Supplementary note: stepwise mutation of a nanobody modelled against phosphopantetheine adenylyltransferase

The target was phosphopantetheine adenylyltransferase, an enzyme of coenzyme A biosynthesis; the sequence used may be one domain of it. The binder was a 120-residue nanobody. All structures and outcomes below were computed, not measured, and experiments might disagree with them.

Target sequence: MKRAVYAGSFDPITNGHIDVVERSLRFLDRIVIAVSRNPAKNPLFTVKERVSLIRSVFDGRDEIEVTTFDGLLVDFLDRIGIPLIIRGLRAVSDFEYEFQMALTNRKLRPSTDTLFLMPGQQYFYVSSSVVKEIAALGGSISCFVPAQVEQALKRKLHTVRGGYACRHRNDGTQRAGSARTGTAGNCGSRR

Starting nanobody: QVQLQESGGGSVQAGGSLRLSCVASGSDFRVLLMDWYRQAPGKQRELVAGIFADGVTDYGDFVKGRFTISRDNAKNTVYLQMDSLKPEDTAVYYCAAIIRPRGEDPRLYWGHGTQVTVSS

Co-folded model of the target and the binder:
């Protein structure tokens, strides 16, 4: 059974993260999504909320397990007997950091290896930080996150700021002329 | 088609209690997230409480422990127990849910609302 760990903050999970999970399952039988309990700078969602969101995204998927960890990732990998780390790779600056982390993890646990996966081109610049920033400014994020994540963001930003209204996405702006075709191209576009 | 229906609204005196219910109905769907929102005249709609399928909850700051959200997954129903009601809680209360119909992506559904009136 081929298994790997996809670890991160997921504050919140985005379509970029989801795409990496789906791509990894082309090579793997199972994936463990491990939400870090380590302190983050200014988290929007609690660890429990992040886990709940991820579970709702992958509802009904037995090949996907969602859990948490704290401390060193390699110690977690050792505890659960999984030697493989999945990382998404989106930008050149991220590559230098990810390379250093992969080397460090292997030095700490020599049996550990890291697989890097690039998300689809449409998600290359999608990050939790960008999504949160767009949403805080009242912009549409439906192209970047699933519906339950979008709703959860609206809840949190309204609670955090007290001023932002939840905005229902309807009518013509959701049909902007993006390059999407067929049934897959729904975001900001039709058909 | 999936529909949401609120019930349990009404008039009460300050300090009183009400229990709102919201039922999701239709064929072959899963409820992922359920929320209560409220909107007073001339004001923006605001979160009252939300609950995930696994029971994790969130509350608006103004709730201050007075309201409790719960859900019965077997009945696709969410409840809002509202205690220690104040005149400023007067609003239309809306149920909102993220629901996945069989074979489709999850979508946001809104109920029609139920009036809560708290007299001093």
């Amino acid at each position: 059974m081929k298994r790997a760990v996809y670890a991160g903050s997921f504050d919140p999970i985005t379509n970029g993260h989801i795409d990496v999970v789906e791509r990894s399952l082309r090579f793997l039988d199972r994936i463990v999504i491990a939400v870090s309990r380590n302190p983050a700078k200014n988290p929007l969602f609690t660890v429990k909320e992040r886990v709940s969101l991820i579970r709702s995204v992958f509802d009904g998927r037995d090949e996907i397990e969602v859990t948490t960890f704290d401390g060193l990732l390699v110690d977690f990998l050792d505890r659960i007997g999984i030697p493989l780390i999945i990382r998404g790779l989106r930008a050149v600056s991220d590559f230098e950091y990810e390379f250093q982390m992969a080397l460090t993890n292997r030095k700490l646990r020599p049996s550990t290896d890291t697989l890097f996966l690039m998300p689809g081109q449409q998600y290359f610049y999608v990050s939790s930080s960008v999504v949160k920033e767009i949403a805080a400014l009242g912009g549409s994020i439906s192209c970047f996150v699933p519906a339950q994540v979008e709703q959860a963001l609206k809840r949190k930003l309204h609670t955090v700021r007290g001023g932002y209204a939840c905005r229902h996405r309807n009518d013509g702006t959701q049909r902007a002329g993006s390059a999407r075709t067929g049934t897959a191209g729904n975001c900001g576009s039709r058909r | 088609q999936v529909q949401l229906q609120e019930s349990g609204g009404g008039s009460v005196q300050a300090g009183g209690s009400l229990r709102l219910s919201c039922v999701a109905s239709g064929s072959d769907f899963r409820v992922l997230l359920m929320d209560w929102y409220r909107q007073a005249p001339g004001k923006q709609r605001e979160l009252v409480a939300g609950i995930f399928a696994d029971g994790v909850t969130d509350y608006g700051d103004f709730v201050k422990g007075r309201f409790t959200i719960s859900r019965d997954n077997a009945k696709n129903t969410v409840y809002l127990q509202m205690d220690s009601l104040k005149p400023e809680d007067t609003a239309v209360y809306y149920c909102a849910a993220i629901i996945r119909p069989r074979g489709e992506d999850p979508r946001l559904y809104w109920g029609h609302g139920t009036q809560v009136t708290v007299s001093s």

Nanobody residues are numbered sequentially along the chain, not by an antibody scheme. In the starting model, the nanobody sat mainly against helical target residues, with a nearby loop at target D59. From CDR1, R30 formed a salt bridge with target D59, L32 packed against the same residue, and D35 paired with target R155 while hydrogen bonding to target Q151. From CDR2, F52 lay on target S52 and L53, D54 hydrogen bonded to target S52, V56 rested on target K48, and D58 formed a salt bridge with target K156 despite the like charge of target E49 close by. From CDR3, I98 covered target A147, Q148 and Q151, R100 formed a salt bridge with target D59, and L108 packed on target Q151. Framework residues Y37 and L47 reached target Q151 and R155. This design was the first baseline; each step was compared with the baseline of the moment.

The first step combined two mutations, F to S at position 52 in CDR2 and I to T at position 98 in CDR3. F52 had packed on target S52 and L53, and I98 on target A147, Q148 and Q151. The variant came out far behind in the prediction, and the baseline stayed as it was. The model gave no trustworthy placement, so new contacts could not be read. Both changes swapped a hydrophobic side chain for a more polar one, which probably cost packing, though the pair cannot be separated.

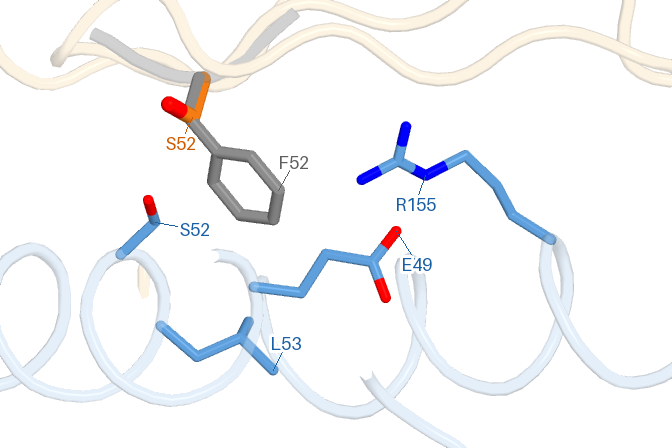
F to S at position 52, laid onto the earlier design's pose, near target E49, S52, L53 and R155; the old side chain is gray, the new one orange and the target's residues blue. Only one of the repeated predictions is pictured each time, with dashes for its possible hydrogen bonds; only those that persist from model to model count as bonds in the text.

The second step paired F to W at position 52 with D to R at position 58, both in CDR2. F52 had its packing on target S52 and L53; D58 had its salt bridge with target K156 and its unfavorable closeness to target E49. The predicted effect was strongly negative, and neither mutation was kept. No reliable pose emerged. Arginine would place a positive charge near K156, a plausible cost, but the bulkier tryptophan may have contributed too.

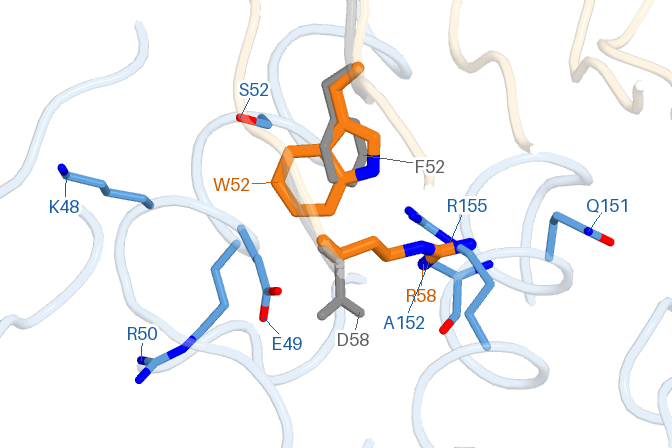
F to W at position 52 and D to R at position 58, laid onto the earlier design's pose, with target K48, E49, R50, S52, Q151, A152 and R155.

The third step joined D to S at position 35 in CDR1 with F to W at position 52. D35 had held target R155 through a salt bridge and target Q151 through a hydrogen bond, while F52 covered target S52 and L53. Together the mutations were predicted to weaken binding by a large margin, so the baseline did not move. The binding position was again unresolved. Serine carries no charge to pair with R155, which may explain part of the loss; the share due to tryptophan is unknown.

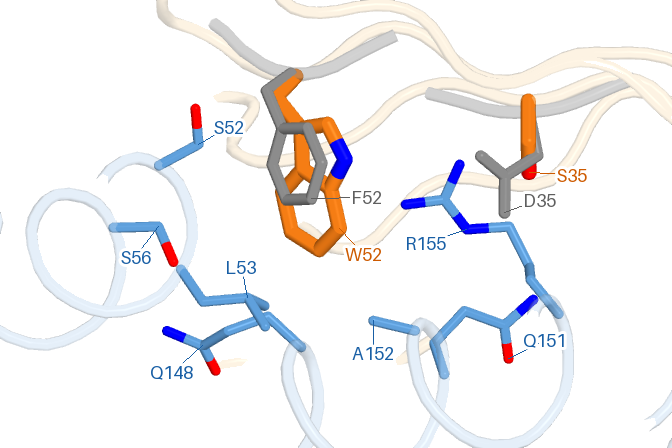
F to W at position 52 and D to S at position 35, laid onto the earlier design's pose, with target S52, L53, S56, Q148, Q151, A152 and R155.

The fourth step was a single mutation, L to V at position 108 in CDR3, where the leucine had packed on target Q151. It came out far behind in the prediction and was dropped. The model was not confident where the variant sat. Valine is slightly smaller but equally hydrophobic, and the contacts do not explain so large a fall.

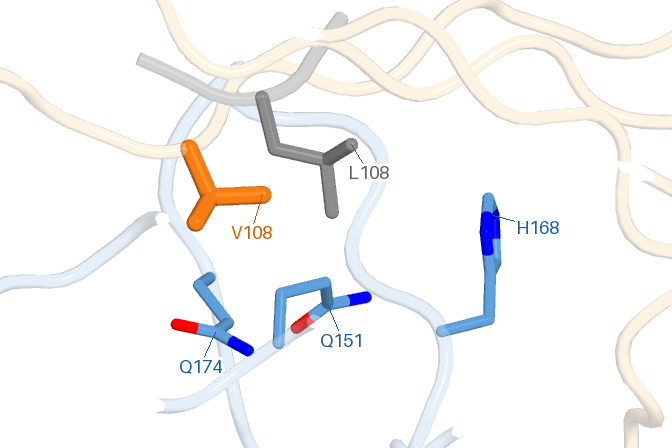
L to V at position 108, with target Q151, H168 and Q174.

The fifth step changed L to N at position 32 in CDR1 and L to S at position 108 in CDR3. L32 had packed on target D59, and L108 on target Q151. This pair came out ahead in the prediction and became the new baseline. N32 now packed on target Q148, while S108 made only slight contact with target Q151. Binder residues L33 and P106 also gained packing on Q148, whereas R100 lost its salt bridge with D59. Polar side chains may suit these glutamines better than leucines, but the gain belongs to the pair.

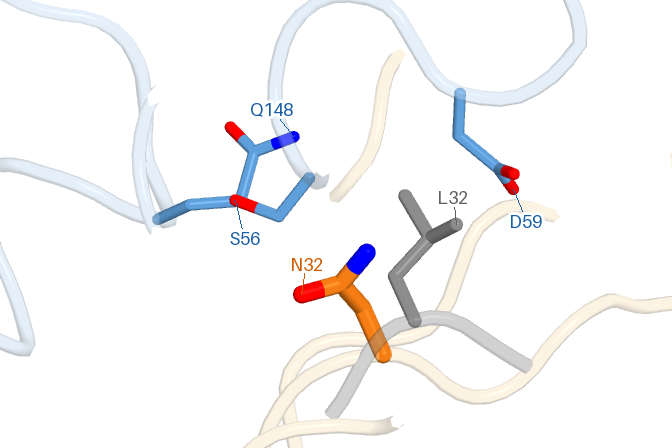
L to N at position 32, with target S56, D59 and Q148.

The sixth step put D to T at position 58 together with R to H at position 107 in CDR3. D58 had bridged to target K156 beside the like-charged E49, and R107 had only grazed target A147. The pair was predicted to weaken binding greatly, and the baseline was retained. No dependable contacts could be assigned. Losing the charge pairing with K156 is one possible cost, but the result does not show which mutation mattered.

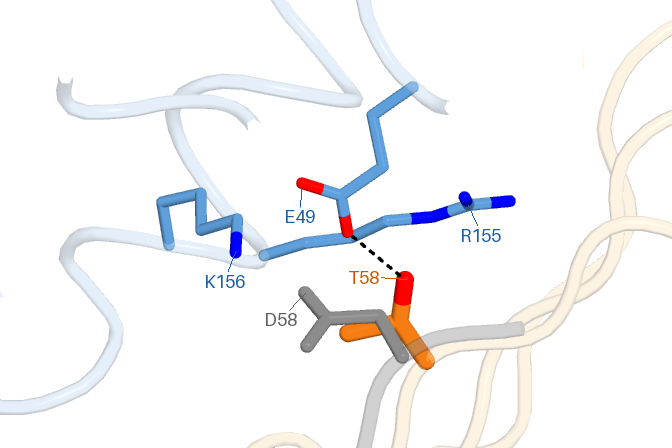
D to T at position 58, with target E49, R155 and K156.

The seventh step changed two neighbors in CDR3, D to Q at position 105 and P to Y at position 106. D105 had no steady contact with the target; P106 packed on target Q148. The predicted effect was negative and large, so both mutations were left out. The modelled placement was too uncertain to interpret, and the earlier contacts do not say which change was responsible.

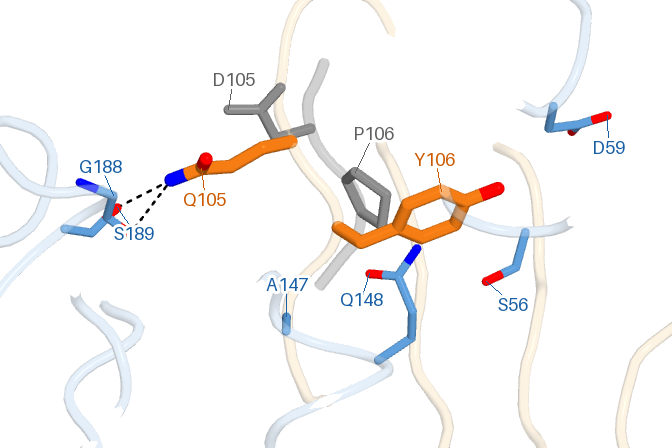
P to Y at position 106 and D to Q at position 105, with target S56, D59, A147, Q148, G188 and S189.

The eighth step combined N to L at position 32 with G to R at position 50, at the start of CDR2. N32 had packed on target Q148, and G50 had lightly touched target R155. The variant fell far behind the baseline in the prediction, which therefore stood. Its pose could not be trusted. An arginine at position 50 would bring bulk and positive charge close to R155, a likely problem, though the leucine was not tested separately here.

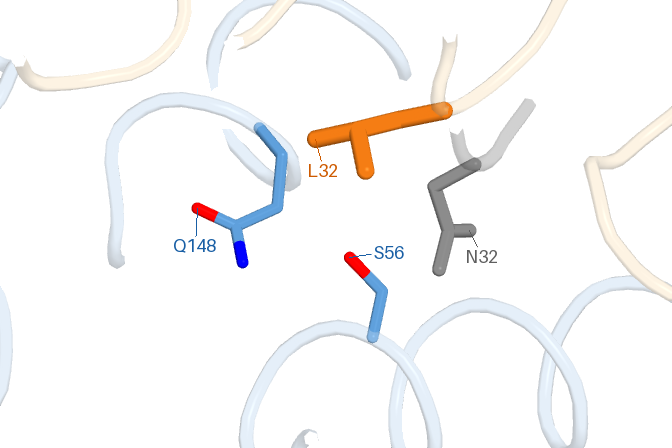
N to L at position 32, with target S56 and Q148.

The ninth step made two CDR3 mutations, I to V at position 98 and R to H at position 107. I98 had packed on target A147, Q148 and Q151, while R107 only brushed A147. The pair was predicted to strengthen binding, and both were carried forward. V98 kept all three of its predecessor's contacts, and H107 still just brushed A147. Elsewhere, L33 gained packing on target A152, P106 on A147, and S108 a hydrogen bond to Q151. Valine probably preserved the hydrophobic contact with less bulk, but the credit remains shared.

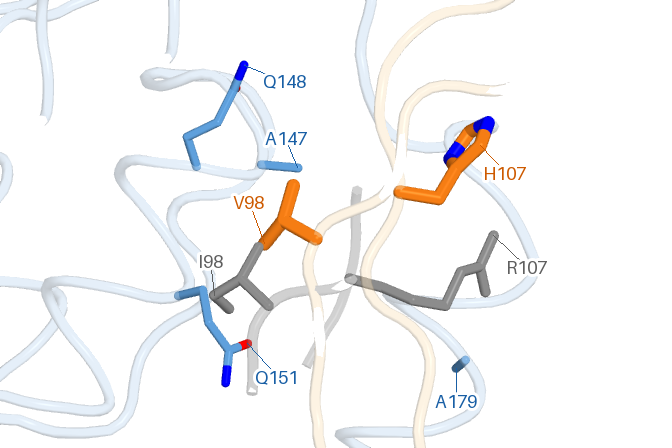
I to V at position 98 and R to H at position 107, with target A147, Q148, Q151 and A179.

The tenth step paired M to P at position 34 in CDR1 with F to M at position 52. M34 had made marginal contact with target R155; F52 by now packed on target E49, S52 and L53. The outcome was a large predicted loss, and the baseline was unchanged. The variant had no well-defined binding position. Proline restricts the backbone and methionine lacks an aromatic ring; either could have hurt.

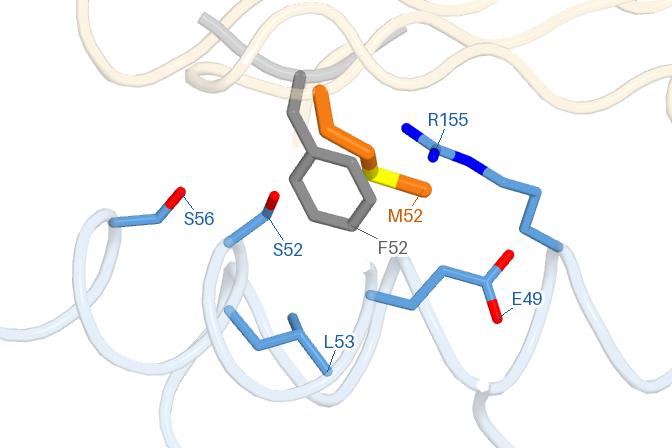
F to M at position 52, laid onto the earlier design's pose, with target E49, S52, L53, S56 and R155.

The eleventh step was N to S at position 32 alone, where the asparagine had packed on target Q148. It came out ahead in the prediction and joined the baseline. S32 made only faint contact with target S56 and Q148, and the whole pose shifted. Its own contacts therefore do not explain the gain; a smaller side chain may simply have allowed the shift.

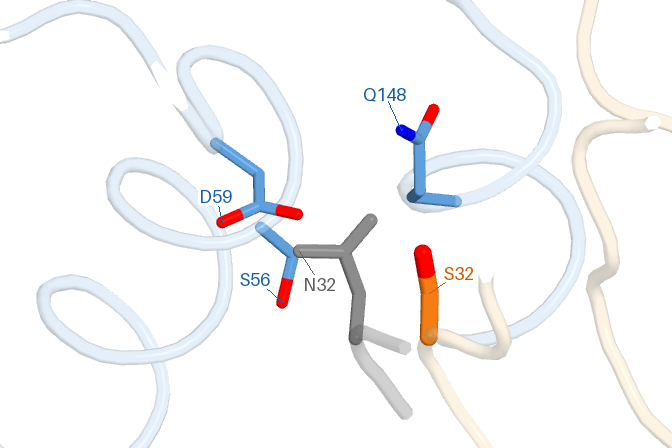
N to S at position 32, with target S56, D59 and Q148.

The twelfth step was also a single mutation, D to W at position 35. The aspartate had paired with target R155 and hydrogen bonded to target Q151. Predicted binding weakened greatly, and the aspartate was kept. No settled pose was found. Tryptophan is bulky and cannot supply the negative charge facing R155, the likeliest reason for the loss.

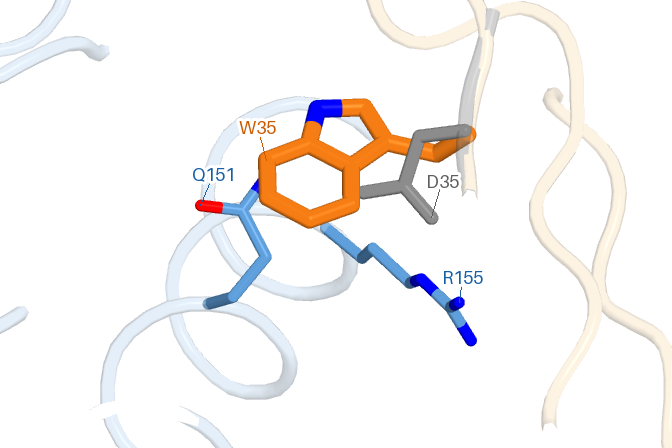
D to W at position 35, laid onto the earlier design's pose, with target Q151 and R155.

The thirteenth step combined D to T at position 58 with P to Y at position 106. D58 had its salt bridge with target K156 and the like charge of target E49 nearby; P106 packed on target A147 and Q148. The predicted effect was positive, and the pair entered the baseline. T58 hydrogen bonded to E49, Y106 packed on Q148, and the pose shifted again. Removing the repulsion from E49 may have outweighed losing the K156 bridge, though tyrosine's contribution cannot be separated.

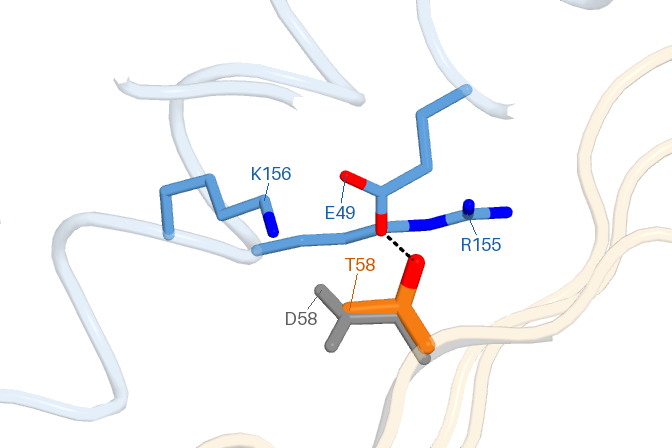
D to T at position 58, with target E49, R155 and K156.

The fourteenth step joined V to I at position 56 in CDR2 with S to Y at position 108. V56 had packed on target K48, E49 and S52, and S108 had hydrogen bonded to target Q151. The variant came out far behind in the prediction, leaving the baseline in place. The model could not place it with confidence. Both new side chains are larger, so crowding is a reasonable guess, with tyrosine the greater increase.

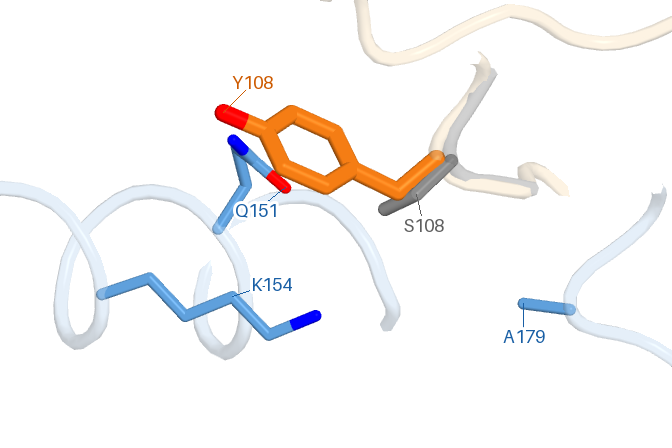
S to Y at position 108, laid onto the earlier design's pose, with target Q151, K154 and A179.

The fifteenth step placed S to Y at position 32 alongside A to P at position 96, at the base of CDR3. S32 had lightly touched target S56 and Q148, and A96 had lightly touched target Q151. Together they were predicted to weaken binding severely, and neither was adopted. No firm contacts could be described. Tyrosine's bulk and proline's rigidity are both possible causes.

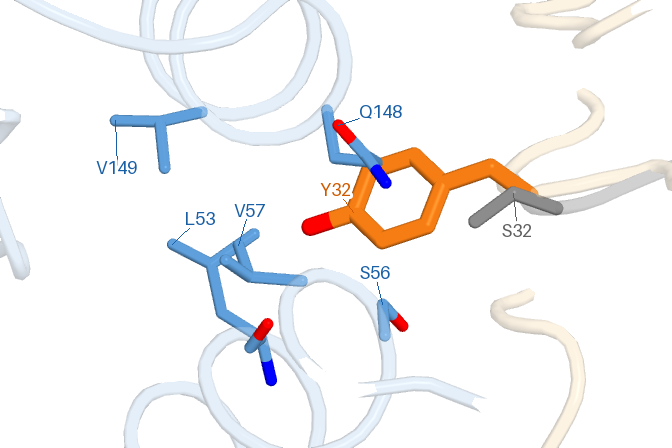
S to Y at position 32, laid onto the earlier design's pose, with target L53, S56, V57, Q148 and V149.

The sixteenth step changed D to L at position 35 and F to G at position 52. D35 had its salt bridge with target R155 and hydrogen bond to target Q151; F52 packed on target E49, S52 and L53. The predicted effect was heavily negative, and the baseline held. The pose was unreliable. Leucine removed the charge and glycine the aromatic side chain, so both established contacts were probably lost.

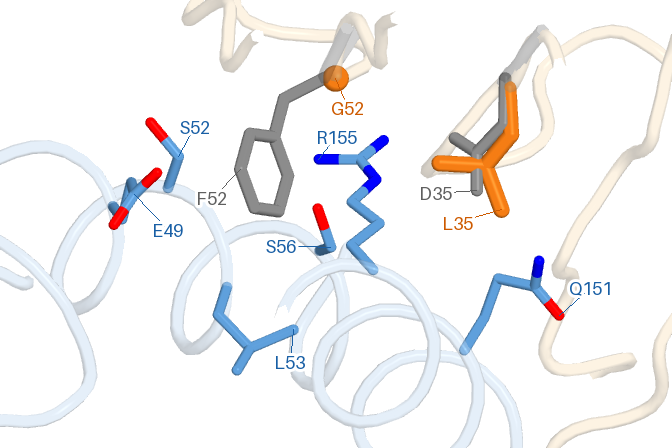
F to G at position 52 and D to L at position 35, laid onto the earlier design's pose, with target E49, S52, L53, S56, Q151 and R155.

The seventeenth step paired S to N at position 32 with S to Q at position 108. S32 had made faint contact with target S56 and Q148, and S108 had hydrogen bonded to target Q151. The pair came out far behind in the prediction and was not kept. With no confident placement, the contacts offer no explanation; both new side chains are polar but larger than serine.

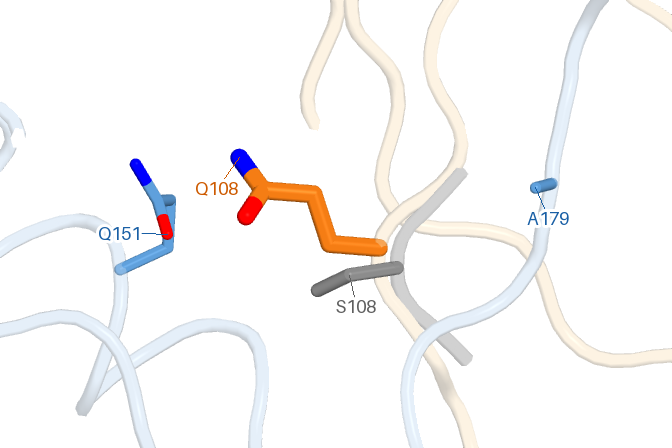
S to Q at position 108, with target Q151 and A179.

The best design overall was thus the baseline set at the thirteenth step, predicted to bind far better than the starting nanobody. It carried S32, T58, V98, Y106, H107 and S108.

Final nanobody: QVQLQESGGGSVQAGGSLRLSCVASGSDFRVSLMDWYRQAPGKQRELVAGIFADGVTTYGDFVKGRFTISRDNAKNTVYLQMDSLKPEDTAVYYCAAVIRPRGEDYHSYWGHGTQVTVSS

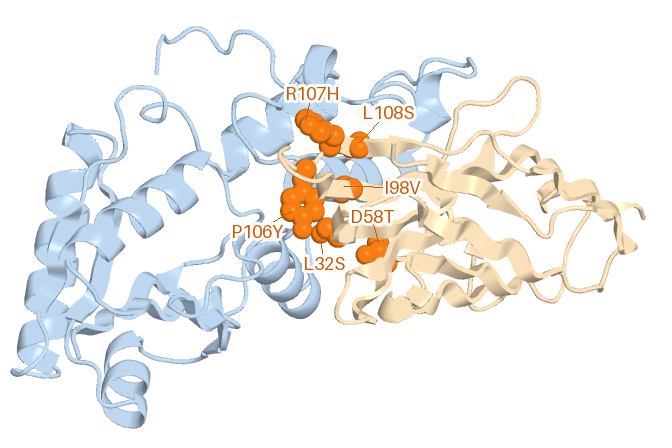
The whole final complex, with the target in pale blue, the binder in pale orange and the side chains that differ from the start as orange spheres.

In its confident modelled interface, the final binder kept R30 on target D59, D35 on R155 and Q151, and D54 on S52. L33 packed across target Q148, Q151, A152 and R155, H107 on R180, and Y109 on A176 and G177.

For this target, the predictions favored an acidic residue at position 35, facing R155 and Q151. Tryptophan failed there by itself, and serine and leucine failed in pairs. They also favored phenylalanine at position 52, over E49, S52 and L53: serine, tryptophan, methionine and glycine all lost, though always with a partner mutation. Position 98 appeared to want a compact hydrophobic residue against A147, Q148 and Q151, with valine serving well and threonine failing only in a pair.

Near Q148 and Q151, small polar residues were favored. Serine at position 32 improved on asparagine by itself, and serine at position 108 entered with a partner and later hydrogen bonded to Q151. Larger replacements for either serine lost, but only in pairs. Threonine at position 58, near E49, and tyrosine at position 106, on Q148, succeeded together after each had failed with another partner in an earlier baseline, so their value seems to depend on context. The predictions advise against removing the charge at position 35, and urge caution with added bulk at positions 32 and 108, positive charge at positions 50 and 58, and proline at positions 34 and 96. R30, D54, Y37 and L47 also contributed modelled contacts, but were never varied, so how much they matter remains open.